The starting design is a 68-residue minibinder with three helices, modelled against a bacterial SOUL heme-binding protein.

Target: MTYLAQTVCIAFLTILGLGNVMATEEAEYTVVLKDKNFEVRDYEPHILAETIVDGKFSNAGNKAFGRLFKYISGDNTSQQTIEKTSPVAQEAESEKIDMTSPVSQKRENDSWVVSFMMPASYTMETLPAPKDPKVVLRQVPTQRIAVVRYSGTWSEEGYQNNKNKLDAWINENGFRVIGEPAWARYNPPFMPWFLRRNEVLVRIVIPVDNK

Starting design: QSEHERRRLLGKRLFQEYMRRIKAAEDEDPDAVYDAYFAGLSAEDREILIEYLRLMSKYWFGNQQLQQ

Predicted starting complex, target first:
Amino acid sequence: MTYLAQTVCIAFLTILGLGNVMATEEAEYTVVLKDKNFEVRDYEPHILAETIVDGKFSNAGNKAFGRLFKYISGDNTSQQTIEKTSPVAQEAESEKIDMTSPVSQKRENDSWVVSFMMPASYTMETLPAPKDPKVVLRQVPTQRIAVVRYSGTWSEEGYQNNKNKLDAWINENGFRVIGEPAWARYNPPFMPWFLRRNEVLVRIVIPVDNK
Amino acid sequence: QSEHERRRLLGKRLFQEYMRRIKAAEDEDPDAVYDAYFAGLSAEDREILIEYLRLMSKYWFGNQQLQQ
């Protein structure tokens, strides 16, 4: 009894560990600086699937999510050659692309750019072409990013409060901001707010003579 | 049945009830529904649900059927 129960527990923990490693991919980065819930990260190059939506901060993700999710679920045209066995097999195939985390949004004029990260196994050449013209693939180069991590609701107030904290921290460290901040959600919608990982991210430069 | 199976099955039932309440609360703030549901759970049931939520979260983005 005890030996078998212990063996089952070990197997279960091993399976969870493997699933955890393989379940959800994030963008690759190295941590350059860490200070509590603030970090400076050097992100590796990656590809985003992006779409632009109008509306309020709190609604942008929902408006865009369906469109981007359709793209990764098969609303696309595969670029791989398919060996044909019948006339039906000659139709362009679609691909299912694993979803990653986070789902990000960034202000652009009076709109929001919402994005999914494409798995690192894809290149701009191997990614299937979106069928929806509102979905655009974009290569992002290596970037240095300042980040604040927080838990909380997906409210604009929570975003703005933490954006202000990040801006203050950047200023205290003598870093210079390049461009607009992004807001990132790492959890599915069923995750209660106190268990969520949310981030505000902004591209920076660290001046060479910064002490 | 093992303690792990018991917790997994209870976690699934707690999660299903949680999702039903979210669906039923068409005009309510989803975060308020989360708070109310968790307040009604025993400490043990809360831990079991949290374990299940963390498990489901790990596979949510990797399994497109769970995302539909």

All three helices meet the target's largely hydrophobic stretch from P188 to R196. The first touches F190, the second lies against P192, W193 and F194, and the third runs alongside P188 and reaches toward T24, F69 and M99. Every structure and binding outcome here is computed, not measured. Each variant is compared with the reference, the best design so far.

Problem: Does L to M at position 53 cost us anything in binding?

Solution: Yes, predicted binding drops. The binder's L53 nestles against target F190, M191 and P192, whereas the variant cannot be placed reliably. Branched leucine may fill this spot better than flexible methionine.

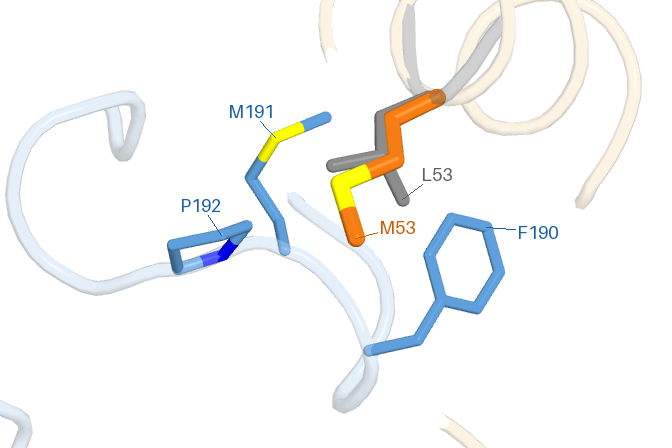
L to M at position 53, overlaid on the earlier pose near target F190, M191 and P192, with the old side chain gray, the new orange and target residues blue. Here and below, any dashes link polar atoms that lie close in one sampled model; the description keeps to bonds found in a majority of the models.

Problem: Does binding get worse or better with Q to E at position 64?

Solution: Most likely neither, by prediction. Glutamine hydrogen-bonds to the backbone of target I97, while glutamate only grazes target F69 in a shifted pose. That bond appears dispensable.

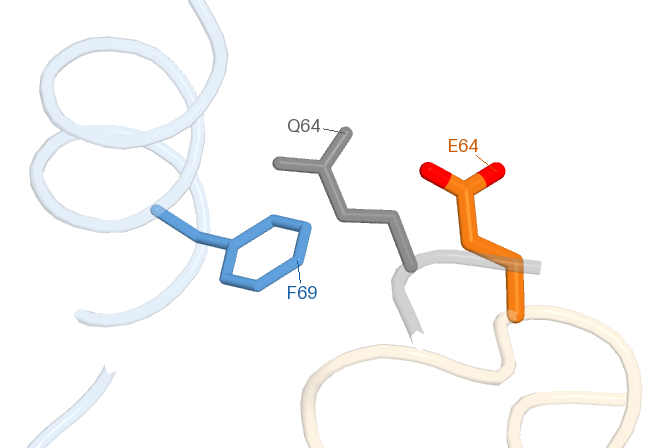
Q to E at position 64 near target F69, with the old binder overlaid on the new pose.

Problem: Does F to H at position 15 undermine what the reference does well?

Solution: Yes, predicted binding suffers. The binder's F15 rests against target F190, and with histidine no dependable pose emerges. A smaller, more polar ring is probably a poorer partner for that hydrophobic side chain.

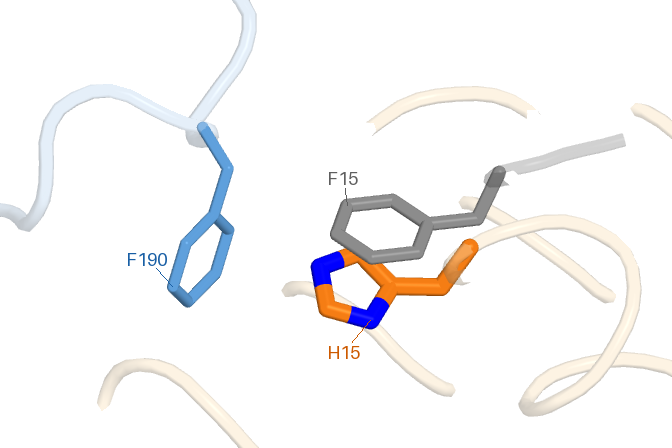
F to H at position 15 beside target F190.

Problem: True or false: Q to K at position 67 would favor binding.

Solution: False; predicted binding is about the same. Glutamine touches target F69, but lysine finds no lasting partner as the pose moves. This contact seems to contribute little.

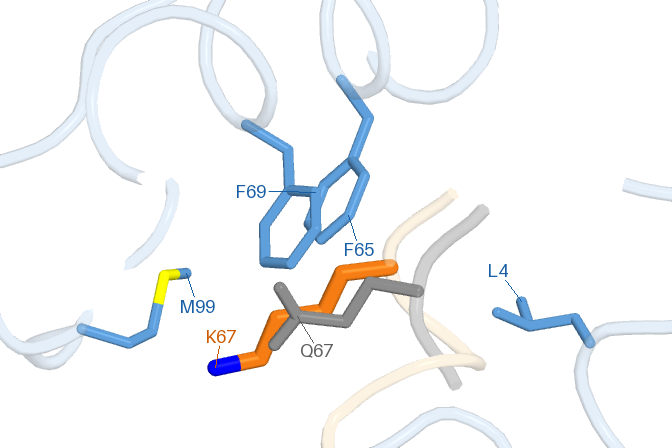
Q to K at position 67, with target F65, F69 and M99.

Problem: Does G to E at position 62 make the binder less effective?

Solution: No, it is predicted to be about as effective. Glycine brushes target T24 and D98; glutamate touches V21 and hydrogen-bonds to the M22 backbone. As the pose shifts, binder Y18 and Y59 lose packing against target F190 and A23, respectively, perhaps cancelling any gain.

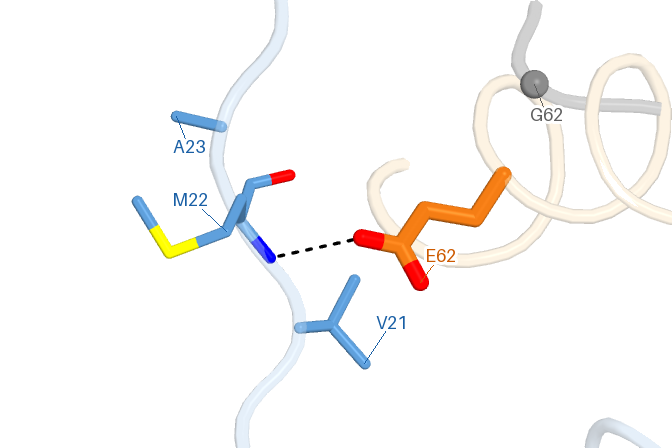
G to E at position 62, with target V21, M22 and A23.

Problem: Is there a binding cost to Q to R at position 68?

Solution: No, predicted binding holds. Neither side chain keeps hold of the target from this terminal position. The pose adjusts, bringing binder M56 to target F12 and moving binder Y59 from target A23 to L16, without net benefit.

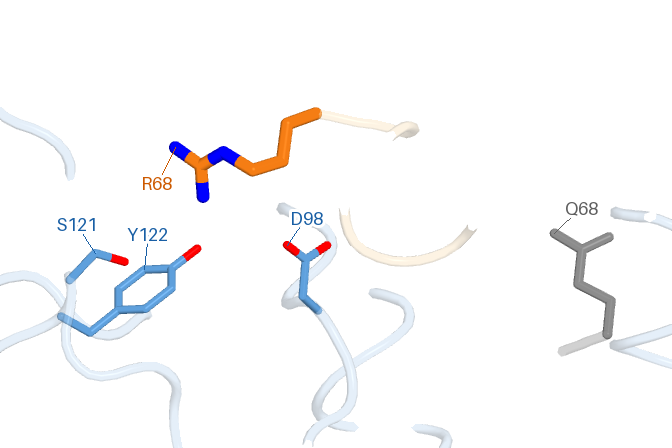
Q to R at position 68 near target D98, S121 and Y122, with the old binder overlaid on the new pose.

Problem: Can you tell me whether Y to L at position 18 makes binding worse or better?

Solution: Worse, the prediction says. Tyrosine both leans on target F190 and hydrogen-bonds to its backbone, and the leucine variant has no trustworthy pose. Leucine lacks both ring and hydroxyl, so either loss could be responsible.

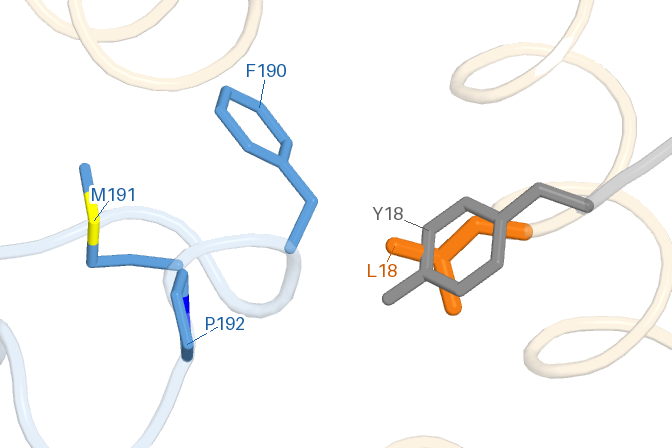
Y to L at position 18, with target F190, M191 and P192.

Problem: Does Q to M at position 68 undermine the reference?

Solution: No, it keeps pace in predicted binding. The pose moves, but methionine, like glutamine and arginine, finds no consistent partner. Side-chain chemistry seems to matter little here.

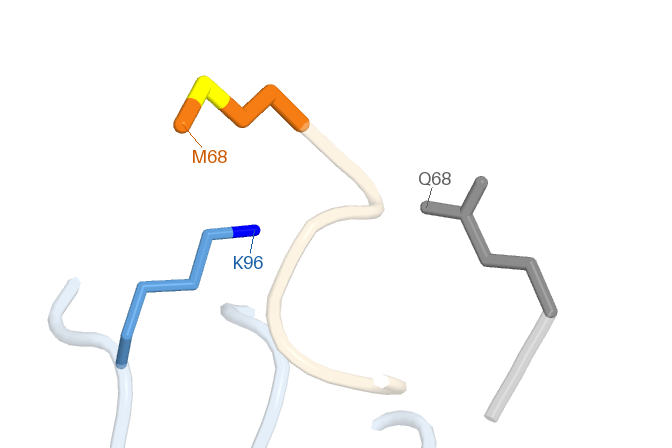
Q to M at position 68 near target K96, with the old binder overlaid on the new pose.

Problem: True or false: Y to V at position 59 would favor binding.

Solution: True, as modelled. Tyrosine touches target A23, while valine has no persistent target contact. However, the pose shifts and neighboring binder W60 gains target F65 and M99. Removing bulk may let the tryptophan settle more fully. This variant becomes the reference.

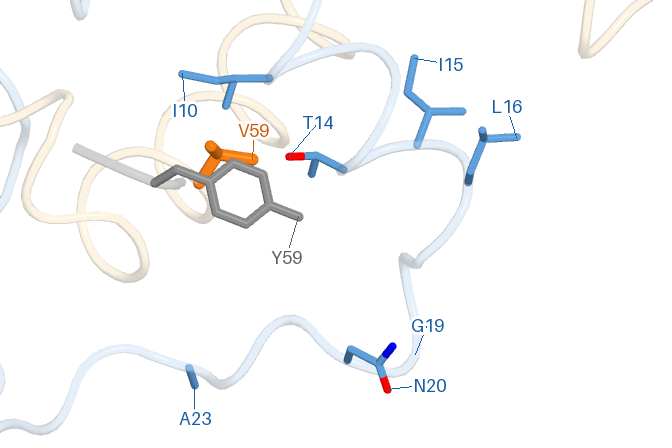
Y to V at position 59, with target residues including L16, G19, N20 and A23.

Problem: Does W to Y at position 60 leave the binder less effective?

Solution: Yes, less effective by prediction. Tyrosine keeps target P188, P189 and F190 but loses F65 and M99, and binder F61 slips off target S101. Tryptophan's larger ring system seems necessary to span both patches.

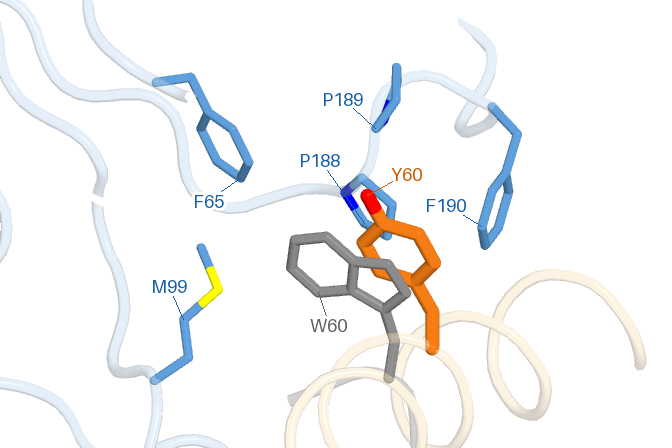
W to Y at position 60, with target F65, M99, P188, P189 and F190.

Problem: Does F to W at position 61 cost us any binding?

Solution: Yes, binding is predicted to weaken. Tryptophan retains target T24, M99 and N187 but trades S101 and P188 for F65 and V103. Binder L55 gains target L18, while binder W60 loses target M99. The bigger ring may disturb its neighbor's fit.

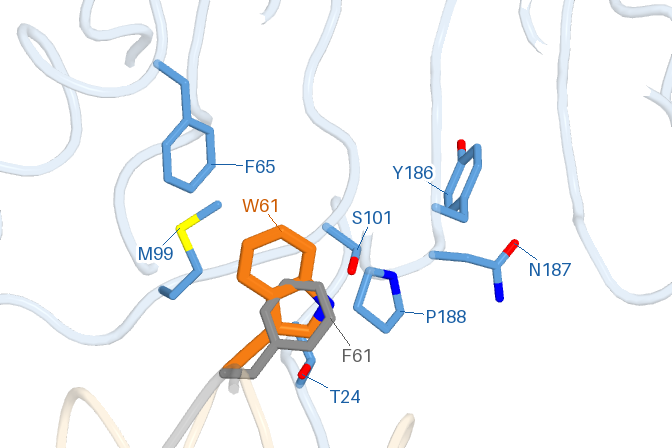
F to W at position 61, with target T24, F65, M99, S101, N187 and P188.

Problem: Is binding worse or better with Y to K at position 34?

Solution: Far better, according to the prediction. Lysine preserves tyrosine's hydrogen bond to the target's P189 backbone and lies against F190 instead of P192. Its charged amine may be a stronger donor to that carbonyl. Yet it sits near the target's positive R196, and binder Q67 loses target F69 as the pose shifts, so the contacts do not fully explain so large a gain. This variant, which retains V59, becomes the reference.

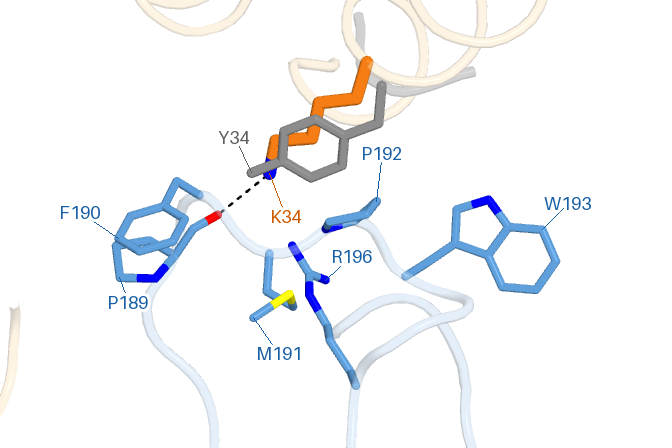
Y to K at position 34, with target P189, F190, P192 and R196.

Problem: Does D to A at position 35 undermine the reference's hold on the target?

Solution: No, predicted binding stays level. Aspartate's hydrogen bond to target W193 gives way to faint contact with W193 and F194. In the adjusted pose, binder K34 gains target P192, which may compensate.

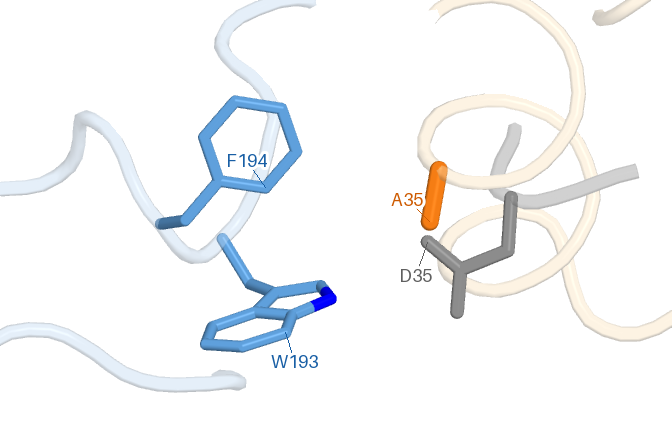
D to A at position 35, with target W193 and F194.

Problem: True or false: F to L at position 61 would favor binding.

Solution: False; it is predicted to disfavor binding. Phenylalanine touches target T24, M99, S101 and P188, whereas leucine keeps only T24. Since tryptophan also falls short, this site appears to suit phenylalanine's size and flat shape.

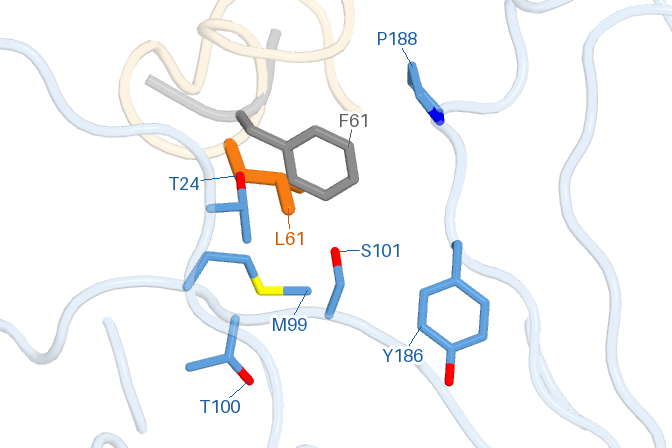
F to L at position 61, with target T24, M99, S101 and P188.

Problem: Does G to N at position 62 render the binder less effective?

Solution: No, the prediction is essentially unchanged. Glycine has no stable contact in this reference; asparagine touches target M22 and hydrogen-bonds to its backbone. As with glutamate, reaching that backbone brings no evident reward.

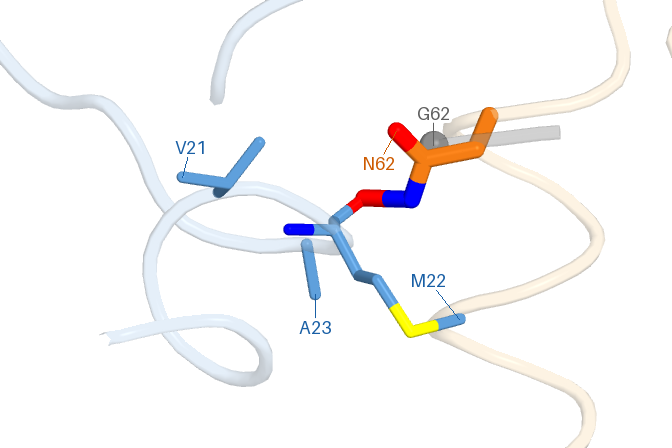
G to N at position 62, with target V21, M22 and A23.

The best design overall carries two substitutions, Y to V at position 59 and Y to K at position 34, and is predicted to bind far better than the start.

Final design: QSEHERRRLLGKRLFQEYMRRIKAAEDEDPDAVKDAYFAGLSAEDREILIEYLRLMSKVWFGNQQLQQ

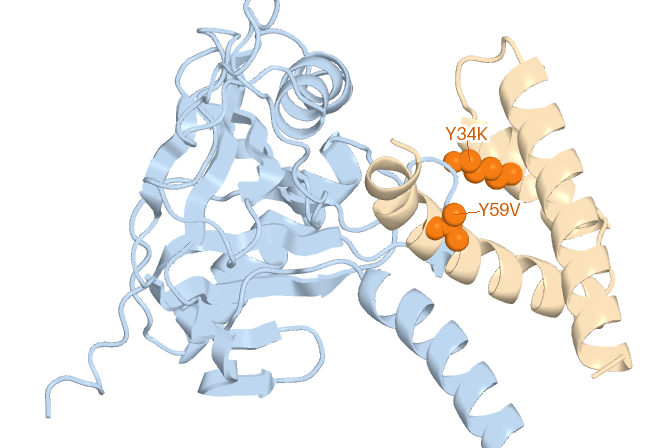
The final complex, with the target pale blue, the binder pale orange and the changed side chains as orange spheres.

The predictions favor a binder that encloses target F190 and its neighboring prolines, with phenylalanine at binder position 15, tyrosine at 18, leucine at 53, and lysine at 34 bonding to the target's P189 backbone. They favor tryptophan at 60 and phenylalanine at 61 to link that loop to target F65 and M99, with the smaller valine at 59. Binder M19, F38, I50 and M56 add hydrophobic contact and D31 forms a salt bridge with target R196, though these go untested.

Binder positions 35, 62, 64, 67 and 68 tolerate the substitutions tried, without predicted gain. The changes to avoid, by these predictions, are a polar ring at 15, leucine at 18, methionine at 53, a smaller ring at 60, and a larger or smaller side chain at 61.